Sequence changes in a minibinder designed against a Clostridiaceae transglycosylase

The target was a transglycosylase from Clostridiaceae, possibly a single domain of the protein.

Target sequence: MKVICDNCKREFEMSQDKLKEKYLGAMYTEVCYECPYCNQKHLVCVMNTKCRKLKRRIKIKSLRKFKNTNDMDKVLADKDIDNIQKEFKKEMNRINGK

Starting binder sequence: NKKEEANELLRYLKLFISSKSEEERKELRKIISEMLENKKFASYIFILSESAIKYAKENGILSSEDAKFLFDVIITGGVN

The predicted pose of the binder on its target:
């Protein structure tokens, strides 16, 4: 996708694989991207170890759900995944001041 | 039906990506955030993310703020 940097107003090509995870210390990382022209950092979010583990659990369970052919097992997986997502959202909101 | 609700969210994400009005984009961010808070899409985020990124590659010219919102939705499921 094309992004117009709010700092320097130049247009650059951006993709998800250009997002950077930077270690902040004390088990925190930030997810950001940088303008290639002015080097302005654009912060997306901050995660701690708990958040990263919860997100990984959601991804793994979602992939297992979509490989499953049993409709009842998919319904039970959806309930489990949604509960994990609630915990993830709560912790992310706490860290990111929301 | 979670699939239908996920498709509705994707439709709003595509409107957000293709919008040329800052006022419209602000309103769409509110609508998308409310959908993510009030509806349970967690298992569909991976599928939604692939579709939204493909659409953004073909149709999106976004400010840094709007790109941040899109990536936040993709990475976190739109935490509020």
């Amino acid at each position: 996708m094309k992004v117009i940097c709010d700092n320097c107003k130049r247009e650059f090509e951006m993709s998800q694989d250009k997002l950077k995870e930077k270690y902040l210390g004390a088990m925190y990382t930030e997810v950001c991207y940088e303008c290639p022209y002015c080097n302005q950092k654009h912060l997306v979010c901050v995660m701690n170890t708990k958040c990263r583990k919860l997100k990984r659990r959601i991804k793994i369970k979602s992939l297992r759900k979509f490989k499953n052919t049993n409709d009842m097992d998919k319904v039970l997986a959806d309930k489990d995944i949604d509960n994990i997502q609630k915990e993830f959202k709560k912790e992310m909101n706490r860290i990111n001041g929301k | 039906n979670k699939k239908e609700e996920a498709n509705e969210l994707l439709r709003y994400l595509k409107l957000f990506i293709s919008s040329k009005s800052e006022e419209e984009r602000k309103e769409l961010r509110k609508i998308i955030s409310e959908m993510l808070e009030n509806k349970k899409f967690a298992s569909y985020i991976f599928i939604l993310s692939e579709s939204a990124i493909k659409y953004a590659k073909e149709n999106g010219i976004l400010s840094s703020e709007d790109a941040k919102f899109l990536f936040d939705v993709i990475i976190t499921g739109g935490v509020n």

All structures, and the effect of each change on binding, were predicted computationally rather than measured.

Round 1. After the change of binder Leu48 to Ile, the complex was predicted to stay about as stable as before. Neither side chain at this helix 3 position made a consistent contact with the target, which probably explains why exchanging the two hydrophobic isomers mattered little. The starting design remained the parent sequence.

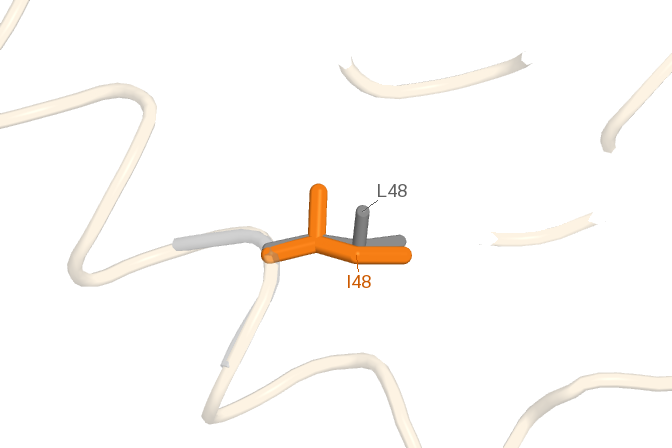
Binder Leu48 to Ile, with the old side chain in gray and the new one in orange; target residues, blue in close-ups, were too distant to be drawn here. Dashes in these pictures mark polar contacts in a single prediction; only those that persist from model to model count as bonds in the text.

Round 2. The form of the binder carrying Ser64 to Tyr and Glu65 to His was predicted to grip the target far less tightly. In the parent, Ser64 of helix 4 hydrogen-bonded to target Ile4, Asp6 and Tyr33 and lay against Asp6 and His42, while the backbone of binder Glu65 bonded to target Asp6. The variant could not be placed reliably on the target. A tyrosine ring may not fit where the small serine sat, although the two changes were not tested separately. Both were discarded.

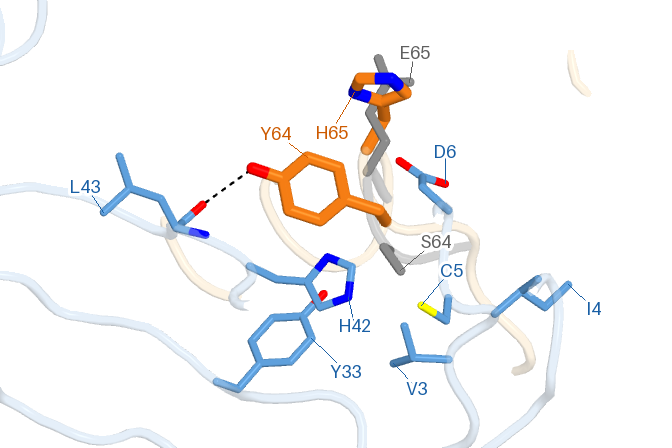
Binder Ser64 to Tyr and Glu65 to His, with target residues including Ile4, Asp6, Tyr33 and His42.

Round 3. With Phe46 to Leu in place, the binder was expected to bind the target less well. Phe46, in helix 3, had no persistent partner in this parent, whereas leucine rested against target Leu63. The contacts therefore did not explain the decline. The parent sequence was kept.

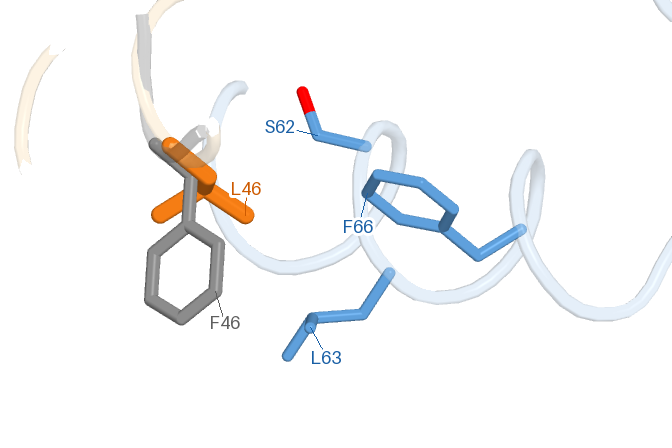
Binder Phe46 to Leu, with target Ser62, Leu63 and Phe66.

Round 4. Owing to the binder changes Lys57 to Leu and Phe71 to Ile, the modelled complex weakened. Position 57, in helix 3, only grazed the target with either side chain. Phe71, in helix 4, had lain against target Met1, Met14, Ser15, Gln16, Leu19, Tyr33 and Val44. Isoleucine kept only Leu19, Tyr33 and Val44, and binder Leu70 also lost target Met1. The smaller side chain plausibly underfilled this largely hydrophobic pocket, but its effect was not isolated. Neither change was retained.

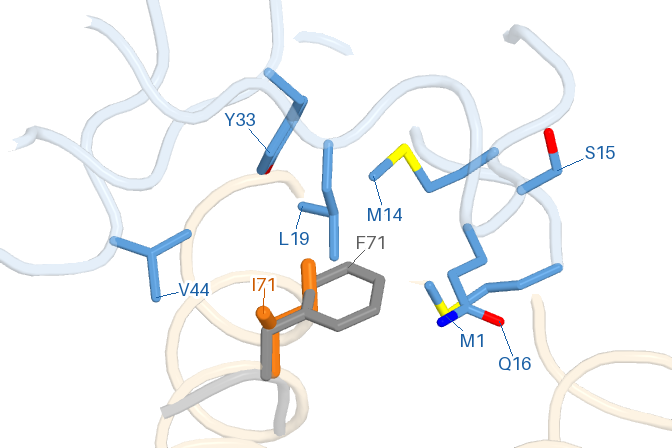
Binder Phe71 to Ile, with target residues including Met1, Met14, Leu19, Tyr33 and Val44.

Round 5. The Ile53 to Leu form of the binder was predicted to hold the target more tightly. Isoleucine at this helix 3 position had only brushed target Met1 and Gln16, whereas leucine settled against Gln16. Moving the branch one carbon farther from the backbone may have improved the fit, and leucine is also generally better suited to a helix. This variant became the parent sequence.

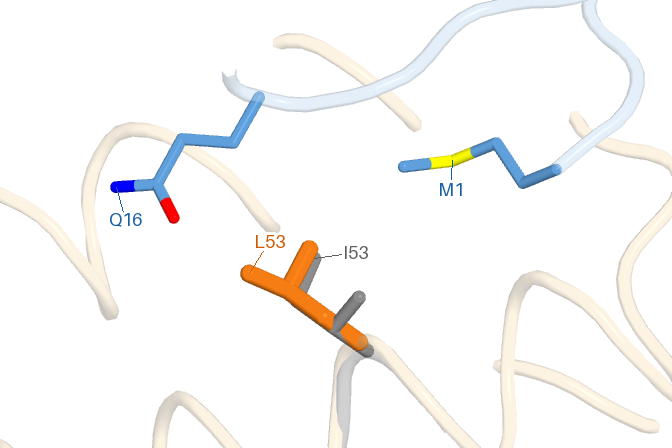
Binder Ile53 to Leu, with target Met1 and Gln16.

Round 6. With Asp72 to Gln in place, the binder was expected to bind better. Asp72, in helix 4, had scarcely reached target Val44 and Cys45. Glutamine lay against Val44 and hydrogen-bonded to its backbone, probably helped by its greater length and by a neutral amide that can both donate and accept hydrogen bonds. Elsewhere, the backbone of binder Ala42 gained a bond to target Asp82, while that of binder Ile75 lost one to target Lys55. The change was carried forward.

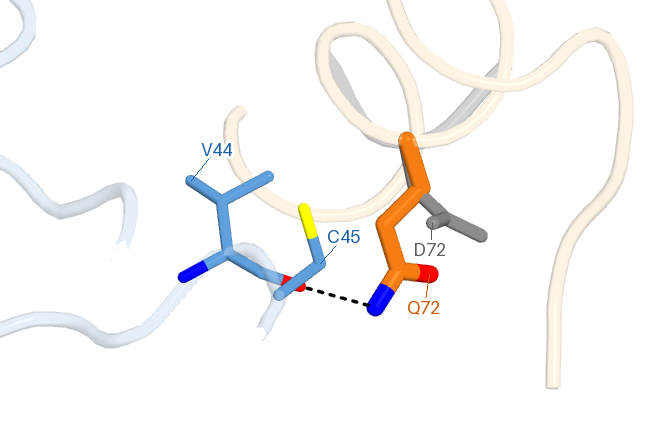
Binder Asp72 to Gln, with target Val44 and Cys45.

Round 7. Owing to the change of binder Leu70 to Gly, the predicted complex weakened greatly. Leu70, in helix 4, had rested on target Met1, and glycine offered no lasting contact in its place. Binder Ala42 also lost its bond to target Asp82, and binder Ile75 its packing against target Lys55. Besides removing hydrophobic surface, the flexible glycine may have loosened a helix that carried much of the interface. Leu70 was kept.

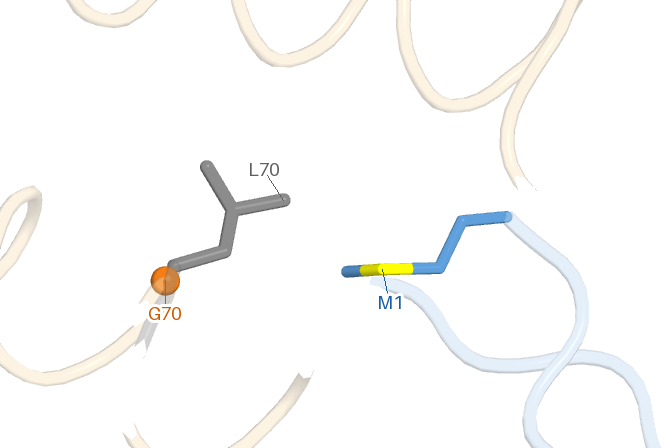
Binder Leu70 to Gly, with target Met1.

Round 8. The binder carrying Phe41 to Tyr and Ala56 to Phe was computed to grip the target less tightly. Loop residue 41 lost a marginal contact with target Asp82. In helix 3, Phe56 reached target Lys2 as well as Met1, but the backbone hydrogen bond between binder Gly60 and target Lys2 disappeared, as did the contact of binder Leu70 with Met1. The ring may have crowded the target's N-terminal strand, though a contribution from Tyr41 could not be excluded. Both changes were dropped.

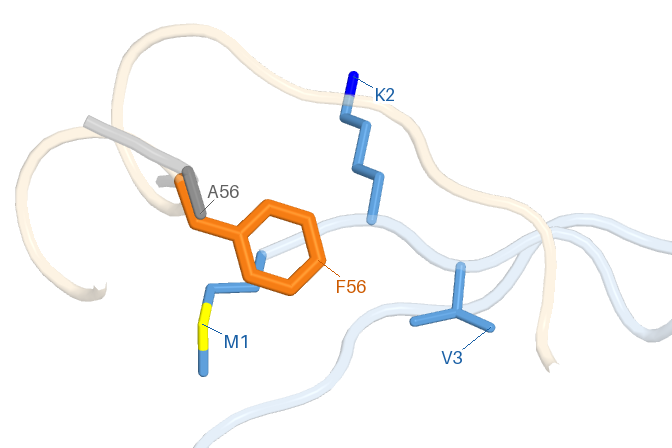
Binder Ala56 to Phe, with target Met1, Lys2 and Val3.

Round 9. With Lys57 to Leu alone in the binder, predicted binding was worse. Lysine had only skimmed target Met1, whereas Leu57 formed a backbone-to-backbone hydrogen bond with it. Despite this and other gains, binder Leu70 lost Met1 and binder Phe71 lost target Gln16, suggesting an unfavorable shift in the nearby packing. The result also cautioned against attributing round 4 entirely to position 71. The parent sequence was unchanged.

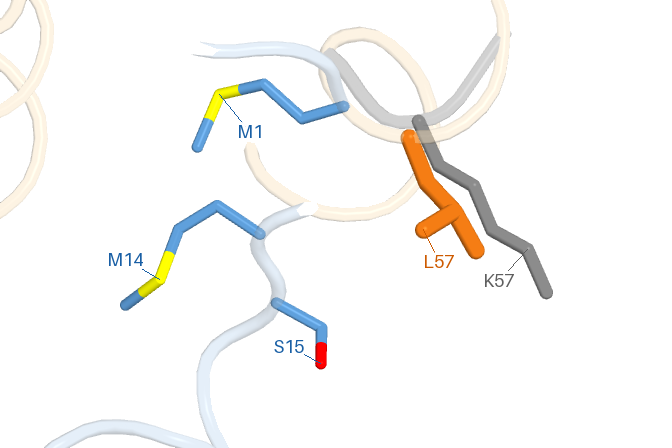
Binder Lys57 to Leu, with target Met1, Met14 and Ser15.

Round 10. Owing to the change of binder Ala67 to Leu, the complex was predicted to weaken. Alanine at this helix 4 position had touched target Val3, and leucine additionally reached Met1, Met14 and Tyr33. As in round 8, however, binder Gly60 lost its backbone bond with target Lys2 and binder Leu70 lost target Met1. The added bulk may have wedged apart an already close fit. Ala67 was retained.

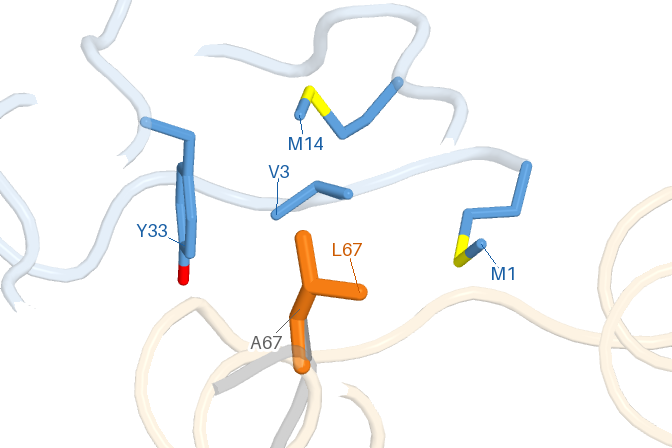
Binder Ala67 to Leu, with target Met1, Val3, Met14 and Tyr33.

Round 11. The Ser63 to Lys form of the binder was predicted to grip about as tightly as the parent. In the binder's short strand, both residues made only glancing contact with target Val3, Ile4 and Asp6. The new positive charge formed no salt bridge with Asp6, so mere proximity to an acidic residue apparently brought no benefit. The change was not adopted.

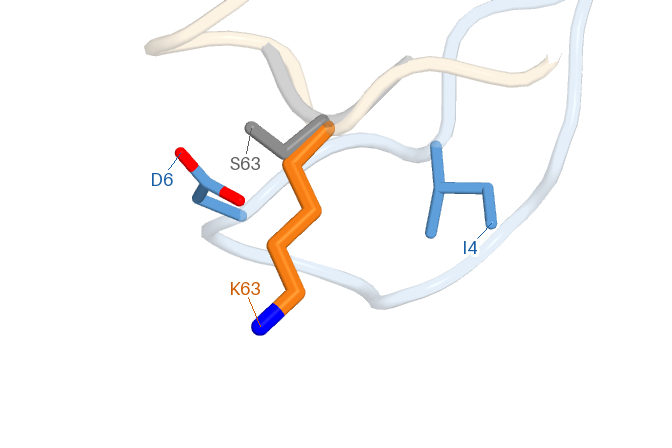
Binder Ser63 to Lys, with target Ile4 and Asp6.

Round 12. With Phe46 to Trp in place, the binder was expected to bind about equally well. In this parent, Phe46 lay against target Lys55, Ile58 and Lys59. Tryptophan instead met target Leu63 and Phe66, and binder Ala42 gained contact with target Ile81. The larger ring seemed to trade one patch for another of similar value, and Phe46 was kept.

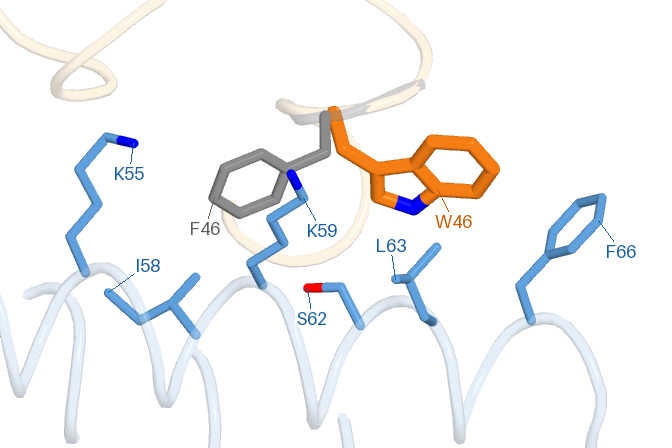
Binder Phe46 to Trp, with target Lys55, Ile58, Lys59, Ser62, Leu63 and Phe66.

Round 13. When binder Phe46 to Leu was repeated on the current parent sequence, the modelled complex stayed about as stable as before. Leucine kept target Lys59 and exchanged Lys55 and Ile58 for Leu63. The same change had been unfavorable in round 3, so its effect may have depended on the rest of the sequence. It was not carried forward.

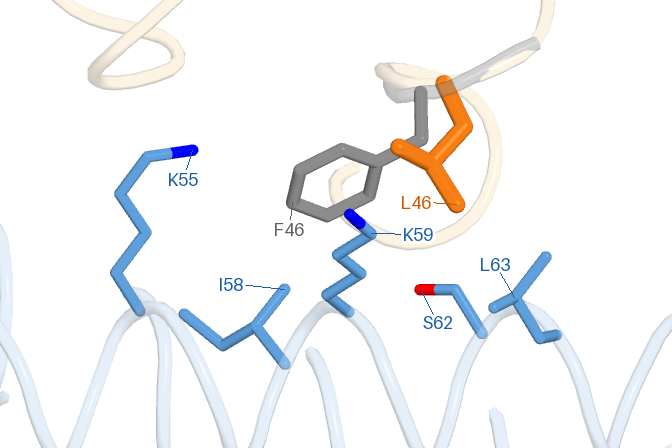
Binder Phe46 to Leu, with target Lys55, Ile58, Lys59, Ser62 and Leu63.

Round 14. The Gly78 to Trp form of the binder was predicted to grip the target more tightly. Gly78, in the C-terminal loop, had hardly reached target Lys89. Tryptophan spread across target Cys45, Lys89, Met92 and Asn96 and hydrogen-bonded to Asn93. The indole probably suited this mixed surface because it combines a broad nonpolar face with an NH donor. The backbone of binder Val79 also gained a bond to target Lys98. This variant became the parent sequence.

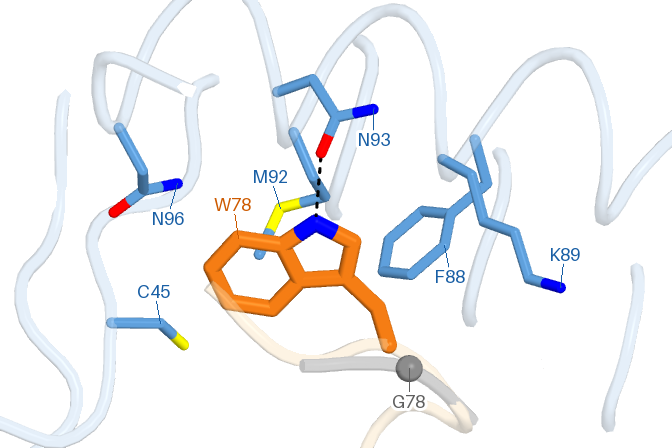
Binder Gly78 to Trp, with target Cys45, Phe88, Lys89, Met92, Asn93 and Asn96.

Round 15. With Thr76 to Phe in the binder, computed binding was about the same. This helix 4 residue kept its backbone bond to target Gln85 and its contact with Phe88, and the ring added target Val31, Cys45, Met47 and Lys55. Losses elsewhere may have offset these gains: binder Glu37 lost a salt bridge with target Lys98, and binder Gln72 and Ile75 no longer lay against target Val44 and Leu19, respectively. The parent sequence was kept.

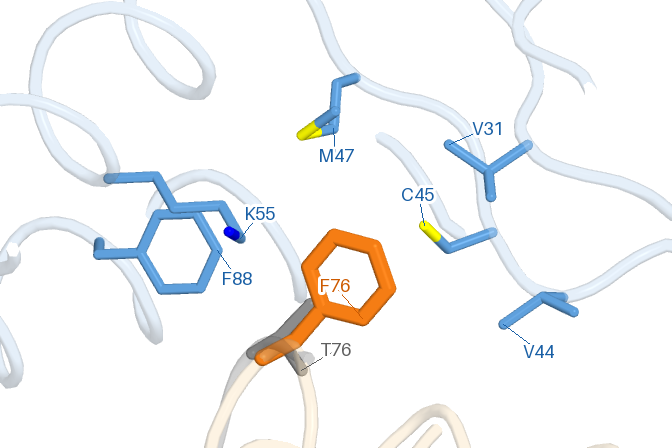
Binder Thr76 to Phe, with target Val31, Val44, Cys45, Met47, Lys55 and Phe88.

Round 16. Owing to the paired binder changes Ile75 to Asn and Thr76 to Phe, the predicted complex strengthened. Position 75, in helix 4, exchanged a hydrophobic contact with target Leu19 for a hydrogen bond to target Gln16, while Phe76 lay against target Cys45, Met47, Lys55 and Phe88. Because Phe76 alone had made little difference on the same parent, the gain appeared to require Asn75. Whether asparagine would have helped without the neighboring ring was not tested. Both changes were carried forward.

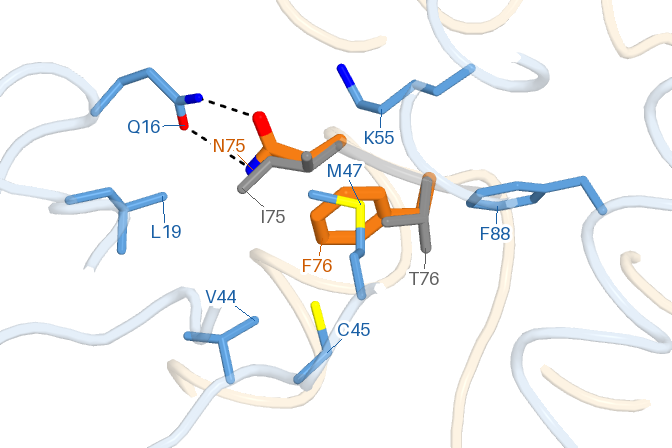
Binder Ile75 to Asn and Thr76 to Phe, with target residues including Gln16, Leu19, Cys45, Met47 and Phe88.

Round 17. The Ile61 to Thr form of the binder was predicted to hold the target about as tightly as before. Both side chains lay against target Lys2 and Ile4. Threonine shares the beta-branched shape of isoleucine, which suits a strand and may have mattered more at this strand position than hydrophobicity. The change was not adopted.

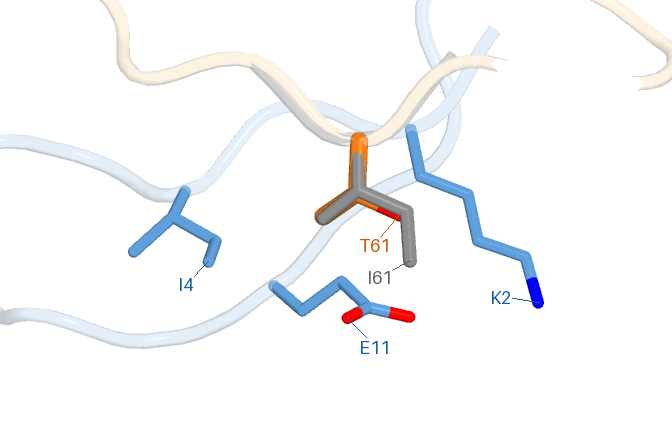
Binder Ile61 to Thr, with target Lys2, Ile4 and Glu11.

The best design was that of round 16, which combined Ile53 to Leu, Asp72 to Gln, Ile75 to Asn, Thr76 to Phe and Gly78 to Trp. It was predicted to bind far better than the starting design, and its interface was modelled with confidence.

Final binder sequence: NKKEEANELLRYLKLFISSKSEEERKELRKIISEMLENKKFASYIFILSESALKYAKENGILSSEDAKFLFQVINFGWVN

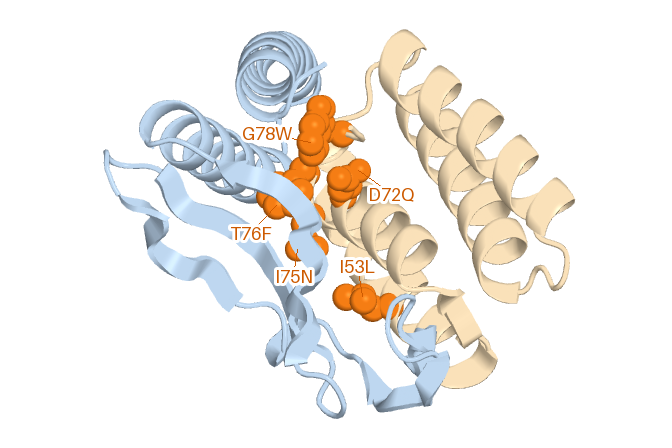
The whole final complex, with the target in pale blue, the binder in pale orange and the side chains that differ from the start as orange spheres.

Overall, the predictions favored a binder that paired its backbone with target Lys2 and Ile4 through Gly60, Leu62 and Ser64. Around this pairing they favored a small residue at binder position 67, leucine at 53 against target Gln16, lysine over leucine at 57, and leucine at 70 against target Met1. Paired changes suggested, less directly, keeping binder positions 56 and 64 small and 71 aromatic. Positions 48, 61 and 63 tolerated the substitutions tried, and neither alternative at 46 surpassed phenylalanine.

Toward the binder's C-terminus, the predictions favored neutral amides at 72 and 75, bonding to the target's Val44 backbone and to its Gln16, with Asn75 accompanied by Phe76 against target Met47 and Phe88. They also favored tryptophan at 78, against the target helix bearing Lys89, Met92 and Asn93. They argued against glycine at 70 and against added bulk beside the target's N-terminal strand, where new side-chain contacts came at the expense of backbone pairing.